Researcher: A methionine on a strand of the target, a Cupin 2 conserved barrel from Burkholderiales, lies where a binder helix and the loop after it meet the barrel. The binder is a 78-residue minibinder.

Target sequence: MAIAHLSSGESIDVRPLGAGIQGAQTLALFKSADLEVMRLVLPKGKGMASHSVQGDITLQCMEGEIEVSVDGRSSMLEAGHLMYLSGRVPHSLTARVDASALLTIALRK

Starting binder: GVEKLFKISKSNLDMLFIALMMEFEDSKYVKALKRIKKKLVNGEKLSKKEMKIYKKALRILYKIQPDFMEEVIKENED

In silico complex, binder last:
Amino acid sequence: MAIAHLSSGESIDVRPLGAGIQGAQTLALFKSADLEVMRLVLPKGKGMASHSVQGDITLQCMEGEIEVSVDGRSSMLEAGHLMYLSGRVPHSLTARVDASALLTIALRK
Amino acid sequence: GVEKLFKISKSNLDMLFIALMMEFEDSKYVKALKRIKKKLVNGEKLSKKEMKIYKKALRILYKIQPDFMEEVIKENED
């Protein structure tokens, strides 16, 4: 099963999945030389273990609520909100309700 | 298959390890996987134990998310 990334100039609907979140998977939407964008799908209680990525990231919550833990401090990322984290900053995520989010990663050499 | 990812390119590490950190969030493998990523970023060799853990984690992730893993494999070949 080939996964089609967006080409330059193509668009994709990233609005809330709603009830469809139950059958959805995390996807990479595209990867260019400088950027990667993924849609994360996090059912309630699921998350991501503490880790870091090399480049700067943004995490935009499209639906639900995601608790983001950075440096021992937690904040709630609600639908319609965006968080920026600089490269190599460790973070973890926990969805407090079914959530989806856009994760953008700056790719650095 | 997943053996193509035993020599994963640095540009694909973050995407793969995002999925690994989601899948293995509370597992006994999580500390080893973090260490493995750090070594791969730095171009360091994995120990035999680390390679065994990495291979096992990749096989598990492939069974659970085959379409995602095929995407990573395809990107790793480019």
């Amino acid at each position: 099963m080939a996964i089609a990334h967006l080409s330059s100039g193509e668009s994709i609907d990233v609005r809330p999945l709603g009830a469809g979140i139950q059958g959805a998977q995390t996807l990479a939407l595209f990867k260019s030389a400088d950027l990667e964008v993924m849609r994360l799908v996090l059912p309630k209680g699921k998350g991501m273990a503490s880790h870091s990525v090399q480049g700067d990231i943004t995490l935009q919550c499209m639906e639900g609520e995601i608790e983001v833990s950075v440096d021992g401090r937690s904040s709630m990322l609600e639908a319609g909100h965006l968080m920026y984290l600089s490269g190599r900053v460790p973070h973890s995520l926990t969805a407090r309700v079914d959530a989806s989010a856009l994760l953008t990663i700056a790719l650095r050499k | 298959g997943v053996e193509k990812l035993f020599k994963i390119s640095k540009s694909n590490l973050d995407m793969l390890f995002i999925a690994l950190m989601m899948e293995f969030e509370d597992s006994k493998y999580v500390k080893a996987l973090k260490r493995i990523k750090k070594k791969l970023v730095n171009g360091e060799k994995l120990s035999k134990k680390e390679m065994k853990i990495y291979k096992k984690a990749l096989r598990i992730l492939y069974k659970i998310q085959p379409d995602f893993m095929e995407e990573v494999i395809k990107e790793n070949e480019d």

How does the binder sit around that methionine?

Modeller: That is target M48, touched by binder I18 and M22 from helix 2 and E25 from the loop. Binder helix 3 reaches target S50 and S52, while helix 5 lies by the target's N-terminus. None of these binders has been made or assayed; all structures and binding effects are predictions.

Researcher: Binder D67, in helix 5, rests against target M1. If D67K were adopted, would it be worth keeping for binding?

Modeller: Not especially; predicted binding barely changes. The lysine only grazes target A2 and I3, so its reversed charge probably has little to act on. The start remains the working design, on which variants are built and judged.

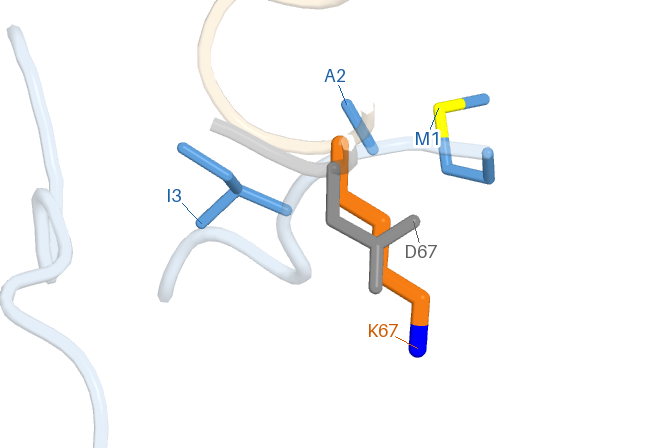
D67K near target M1, A2 and I3, with the old side chain gray, the new one orange and target residues blue. Each close-up shows one of several predicted models, with close polar atoms joined by dashes; some don't hold up in repeat predictions, and the text doesn't count them.

Researcher: D67E keeps the charge beside target M1 but lengthens the side chain. Is this variant a stronger binder?

Modeller: No, it is predicted to bind about as well. The glutamate hydrogen-bonds to the backbone of target M1 and A2, and binder E25 gains a bond to the M48 backbone. Chain ends are often mobile, which may make bonds there worth little. D67 stays.

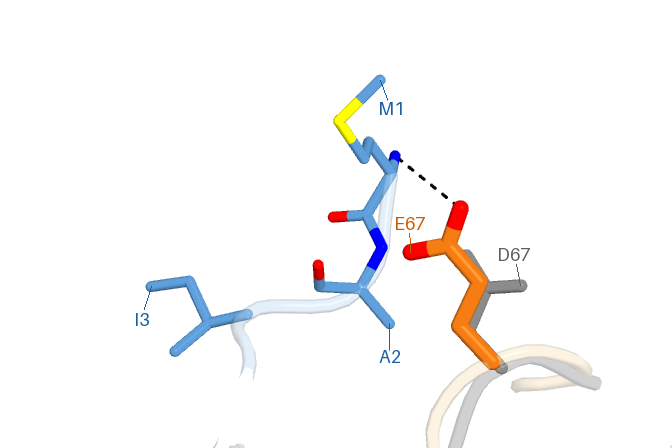
D67E beside target M1, A2 and I3.

Researcher: Binder E25 hydrogen-bonds to the target's G47 backbone and lies along G47, M48 and A49. Binder V30, in helix 3, just brushes A49. Is the E25L, V30Y variant likely to gain or lose affinity?

Modeller: Likely to lose it, so neither substitution is kept. The variant has no reliably predicted placement on the target. Leucine cannot form glutamate's side-chain hydrogen bond and tyrosine might crowd the site, but either could be responsible.

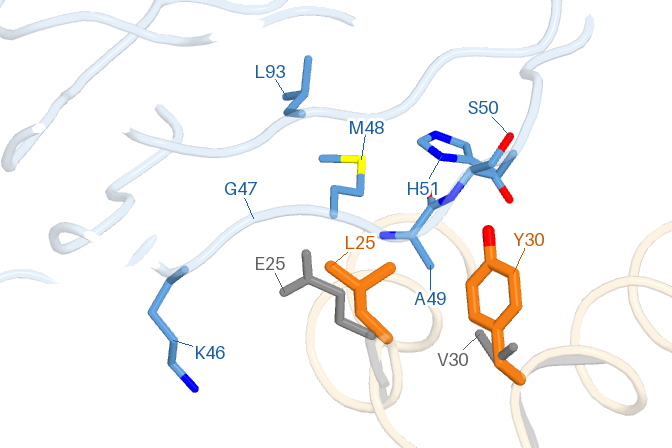
E25L and V30Y laid onto the earlier design's pose, by target G47, M48 and A49.

Researcher: Binder M21, in helix 2, touches target A49 and H51 and shares a backbone hydrogen bond with A49. Would M21E be worth adopting together with E25D, which shortens the side chain reaching target G47?

Modeller: No, predicted binding declines, and both are dropped. Again the binding geometry is too uncertain to read. A charge replacing a hydrophobic contact could hurt, as could the shorter reach.

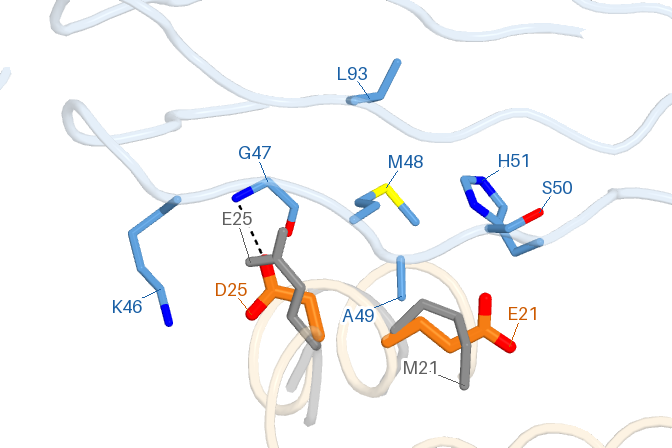
M21E and E25D near target G47, M48, A49 and H51.

Researcher: Binder E71, in helix 5, touches target H5 and hydrogen-bonds to it. Is the E71Q variant a stronger binder?

Modeller: Yes, it is predicted to be far stronger, and it becomes the working design. Q71 hydrogen-bonds to the backbone of target I3 and A28 and nestles against L27 and A28. An amide can both donate and accept hydrogen bonds, which probably suits exposed backbone better than a carboxylate that only accepts. Binder M15, D67 and F68 also gain contacts with target A28, Q25 and T26 respectively, though binder S11 loses its bond to K31.

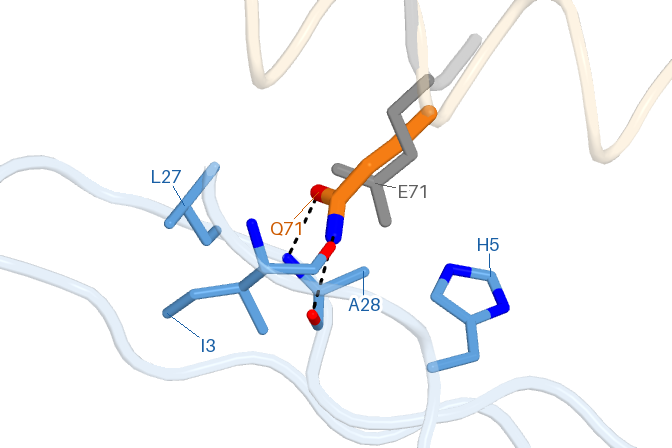
E71Q among target I3, H5, L27 and A28.

Researcher: M21I changes the methionine against target A49 and H51. Should affinity rise or fall?

Modeller: It is expected to fall, so M21 stays. Isoleucine still touches both residues, but the backbone hydrogen bond to A49 disappears and nearby contacts shift. A branched side chain may fit here less easily than flexible methionine.

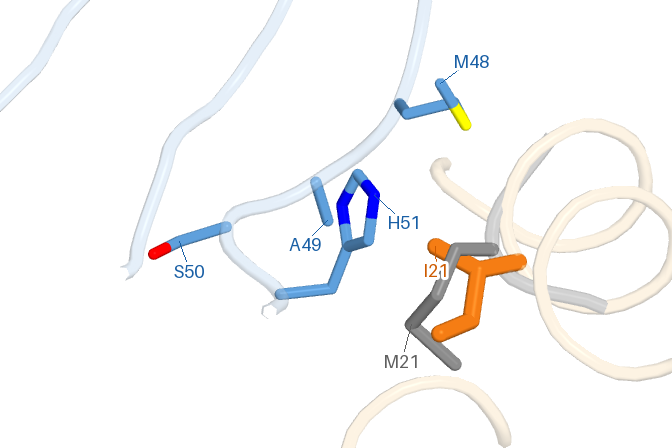
M21I beside target A49 and H51.

Researcher: Binder D67 now hydrogen-bonds to target Q25. Would D67P be worth keeping?

Modeller: Not especially; modelled binding hardly moves, and D67 remains. Proline trades the bond for packing against target M1 and Q25. Binder I18 gains target L103 while binder F68 loses T26, so small changes may cancel.

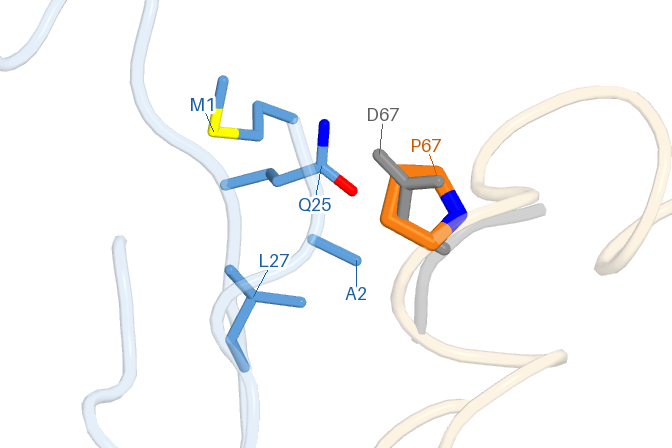
D67P near target M1, A2, Q25 and L27.

Researcher: Binder D14, in helix 2, sits against target V53 and hydrogen-bonds to the Q54 backbone. Does D14N make a stronger binder?

Modeller: No, computed binding is about the same, so it is left out. Asparagine keeps the V53 contact, reaches target I105 and bonds to target E36 instead of Q54. That looks like an even exchange of polar partners.

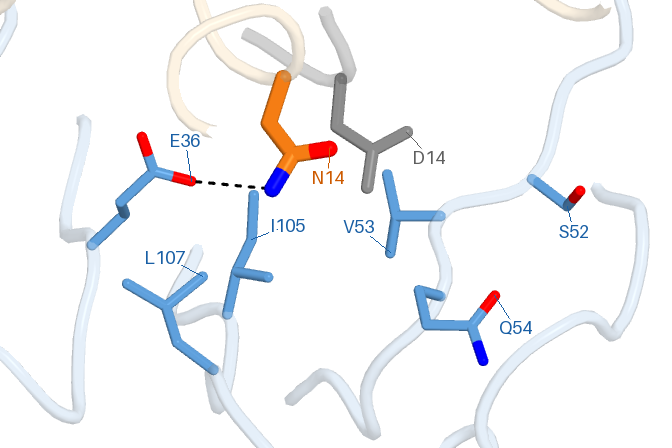
D14N with target E36, V53, Q54 and I105.

Researcher: Binder S11, in helix 2, only skims target K31, and D67 bonds to target Q25. Is S11A with D67Y likely to gain or lose affinity?

Modeller: Likely to lose it, and the pair is set aside. The binder's A11 backbone bonds to K31, while the tyrosine lies against target A2, I3 and L27 and bonds to the I3 and A4 backbone. However, binder Q71 loses target L27 and binder F68 loses T26. The ring may displace more useful contacts, though its effect cannot be separated from S11A.

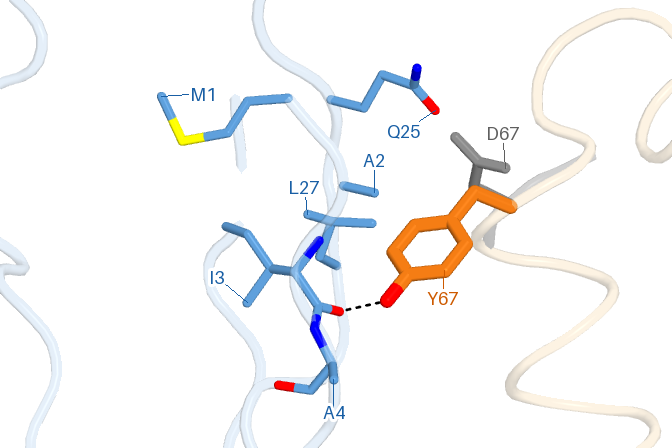
D67Y beside target A2, I3, A4 and L27.

Researcher: Binder K34, in helix 3, hydrogen-bonds to the target backbone at S50, as E25 does at G47. Would E25D with K34F be worth adopting?

Modeller: No, binding is predicted to decline, so neither carries forward. D25 keeps the G47 bond and touches M48 and A49, but no longer packs against G47. F34 makes only glancing contact with S50. Either the reduced packing or the lost lysine bond could account for it.

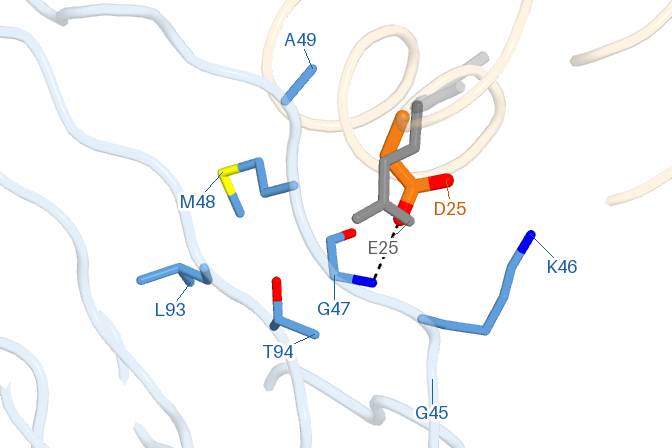
E25D by target G47, M48 and A49.

Researcher: M21W puts a large ring where methionine meets target A49 and H51. Is that variant a stronger binder?

Modeller: No, it is modelled as weaker, and M21 stays. Tryptophan retains those contacts and the backbone bond, and adds target M48, so the contacts don't explain the loss. Together with M21I, it suggests a preference for a slim, flexible side chain.

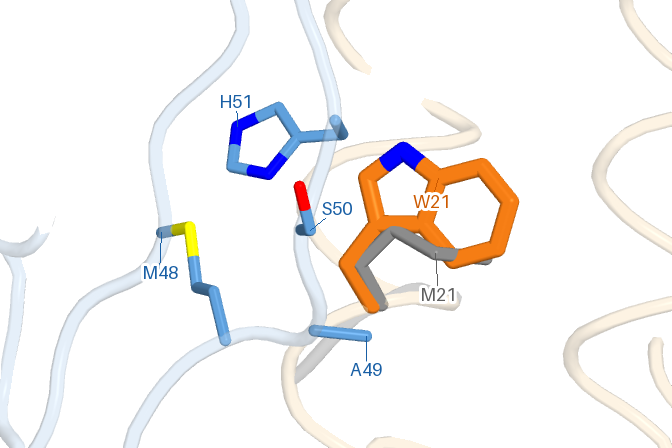
M21W against target M48, A49 and H51.

Researcher: Binder K37, in helix 3, hydrogen-bonds to the target's S52 backbone. Is K37Y likely to gain or lose affinity?

Modeller: Likely neither; predicted affinity holds, and K37 is retained. Tyrosine bonds to the target's Q54 backbone instead, perhaps an equivalent hold on the same loop. Binder S11 gains bonding to target K31, while binder M15 and F68 lose some packing.

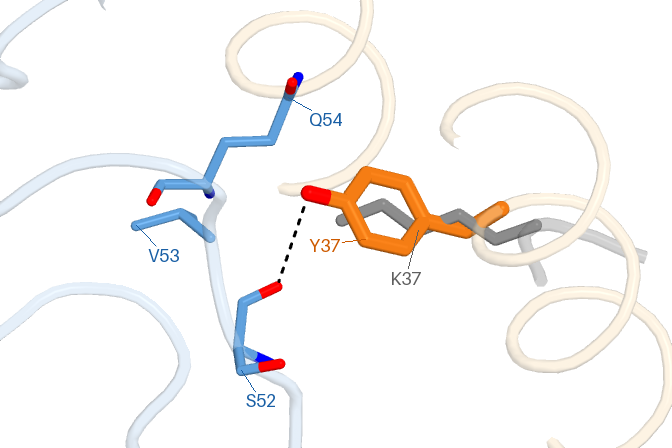
K37Y alongside target S52, V53 and Q54.

Researcher: Binder Q65, in the loop before helix 5, has no consistent contact with the target. Would Q65N be worth keeping?

Modeller: Yes, predicted binding improves, and it joins E71Q in the working design. N65 settles against target Q25 and hydrogen-bonds to the T26 backbone. The shorter side chain seems to place its amide better. Binder I18 and M22 also pick up target L103 and L42 respectively, although binder M15, D67 and F68 give up contacts.

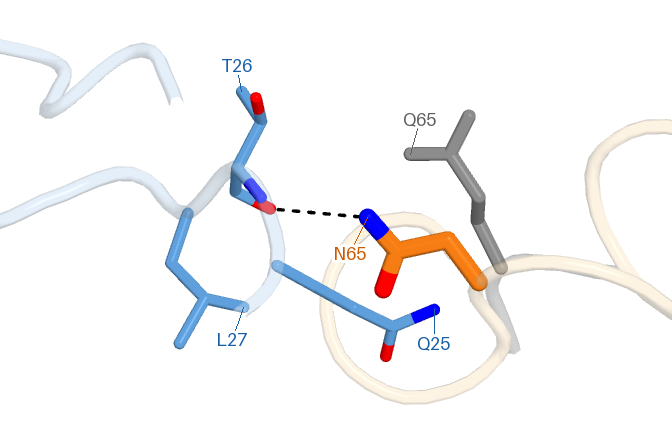
Q65N next to target Q25, T26 and L27.

Researcher: Binder V30 now leans on target A49. Is the V30M variant a stronger binder?

Modeller: No, it is expected to bind about as well, so V30 stays. Methionine touches the same alanine, and its extra length apparently finds no further partner.

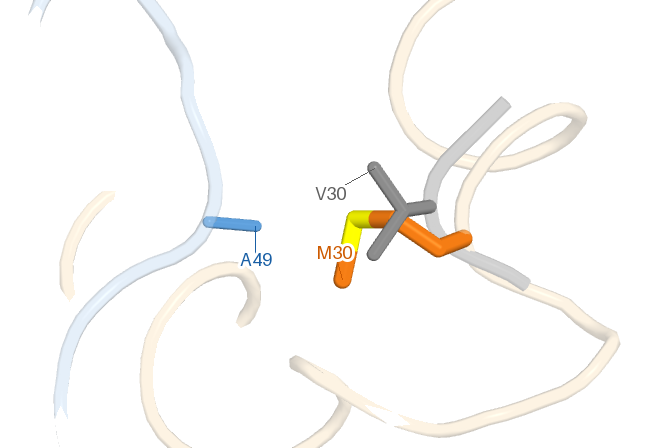
V30M beside target A49.

Researcher: Binder loop residue D26 makes no lasting target contact. Binder E75, in helix 5, hydrogen-bonds to target H5, forms a salt bridge with K31 and lies near E36. Should D26K with E75D gain or lose affinity?

Modeller: It is predicted to gain, and both substitutions enter the working design. K26 hydrogen-bonds to the target's G45 backbone. D75 keeps H5 and gives up the salt bridge, but is no longer close to the negative E36. The new bond, reduced repulsion or both may help; neither substitution is assessed alone.

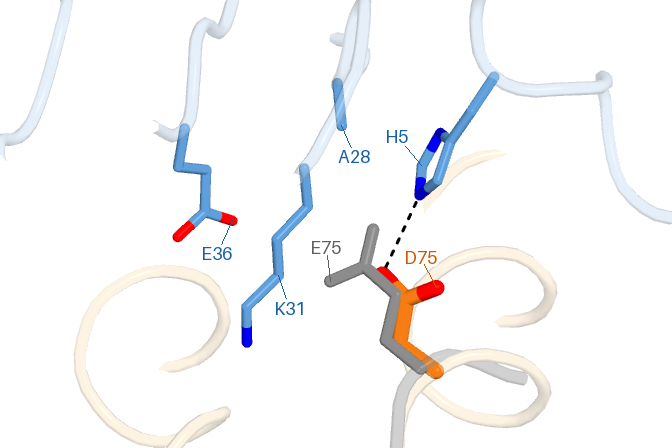
E75D with target H5, A28, K31 and E36.

Researcher: K34G removes the binder side chain that bonds to the target's S50 backbone. Would it be worth adopting?

Modeller: Not especially; computed binding barely changes, and K34 stays. Glycine has no persistent contact, so that bond appears dispensable. This casts suspicion on E25D in the earlier pairing with K34F, although phenylalanine could carry its own cost.

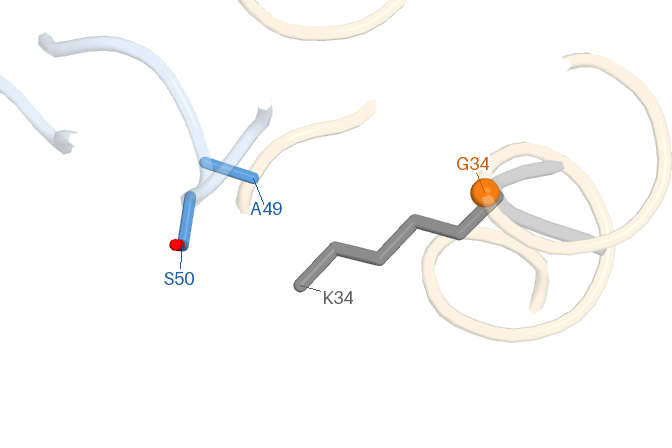
K34G near target A49 and S50.

Researcher: Binder D67 now rests on target I3. Is D67E a stronger binder in this setting?

Modeller: No, predicted binding is much the same, and it is not taken up. Glutamate also touches I3, while binder D75 loses its packing against target H5. The added length seems to offer nothing here.

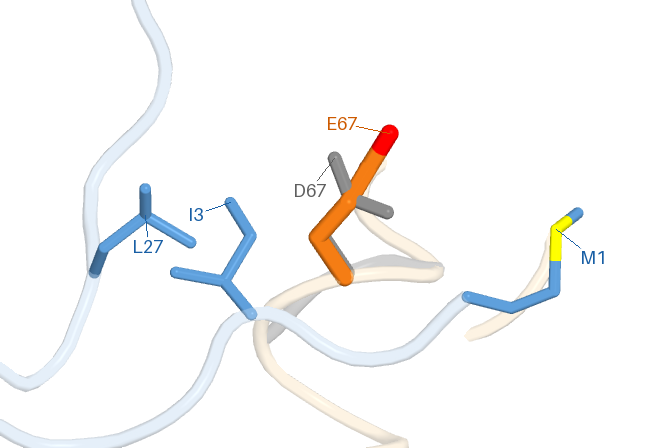
D67E near target M1, I3 and L27.

Researcher: Binder Q71 bonds to the backbone of target I3 and A28 and now touches H5 and A28. Is Q71I likely to gain or lose affinity?

Modeller: Likely to lose it, so Q71 remains. Isoleucine fits against target I3, H5 and A28 but cannot make those hydrogen bonds. Since glutamate also fares worse here, the amide's pairing with backbone is probably what matters.

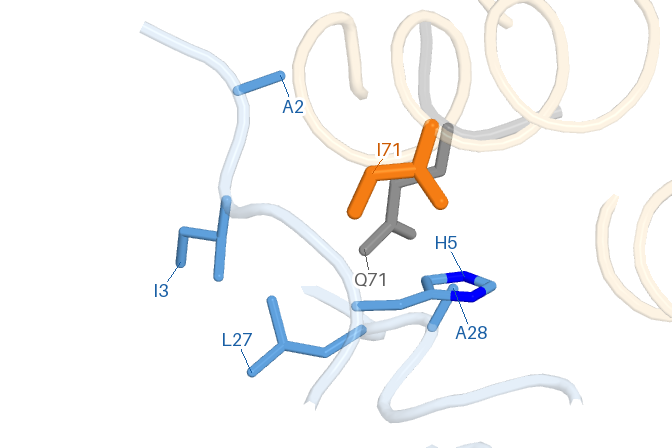
Q71I among target I3, H5 and A28.

Researcher: Binder M22 lies against target T26, L42 and M48, next to M21 on target A49 and H51. Would M21H with M22T be worth keeping?

Modeller: No, predicted binding declines sharply. H21 keeps the backbone bond and the H51 contact but loses packing against A49. T22 leaves methionine's partners and touches target K46, and binder K26 loses its G45 bond. Stripping away hydrophobic contact is the likely cause, though the blame cannot be divided between the substitutions.

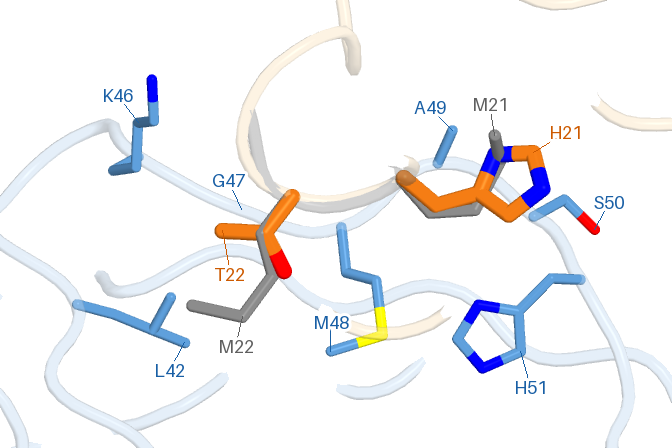
M21H and M22T with target L42, K46, M48, A49 and H51.

Researcher: Which design is best overall?

Modeller: The one carrying D26K, Q65N, E71Q and E75D. It is predicted to bind far better than the start, with a confidently modelled interface.

Final binder: GVEKLFKISKSNLDMLFIALMMEFEKSKYVKALKRIKKKLVNGEKLSKKEMKIYKKALRILYKINPDFMEQVIKDNED

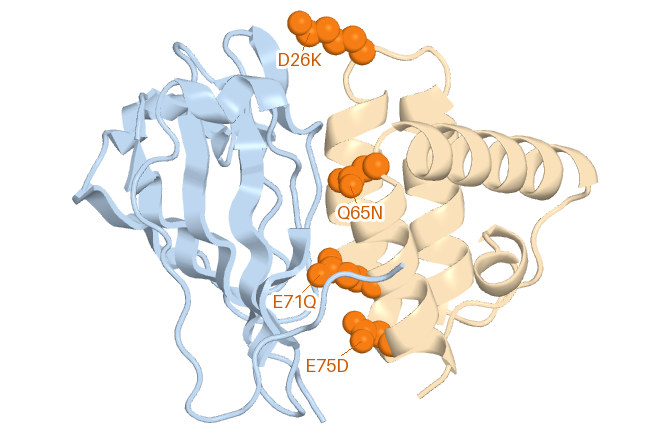
The final complex, with the target pale blue, the binder pale orange and side chains that differ from the start as orange spheres.

Researcher: What does this target want from a binder?

Modeller: The predictions favor a hydrophobic face on helix 2, with binder M15, I18, M21 and M22 covering target M38, L42, M48, A49, V53 and L103. Around it, they favor polar side chains that reach the target's backbone. The clearest cases are glutamine at binder position 71, for target I3 and A28, and asparagine at 65, for target T26. Binder K26 and D75 are favored as a pair. E25 looks worth preserving, though it is only ever changed alongside another residue.

Binder positions 14, 30, 34, 37 and 67 tolerate the single substitutions considered, without predicted gain. The predictions argue against branched or bulky replacements for M21, making both M21 and M22 polar, and putting an acid or a purely hydrophobic side chain at 71. Extra contacts alone are a poor guide: M21W touches more of the target and is still predicted to bind more weakly.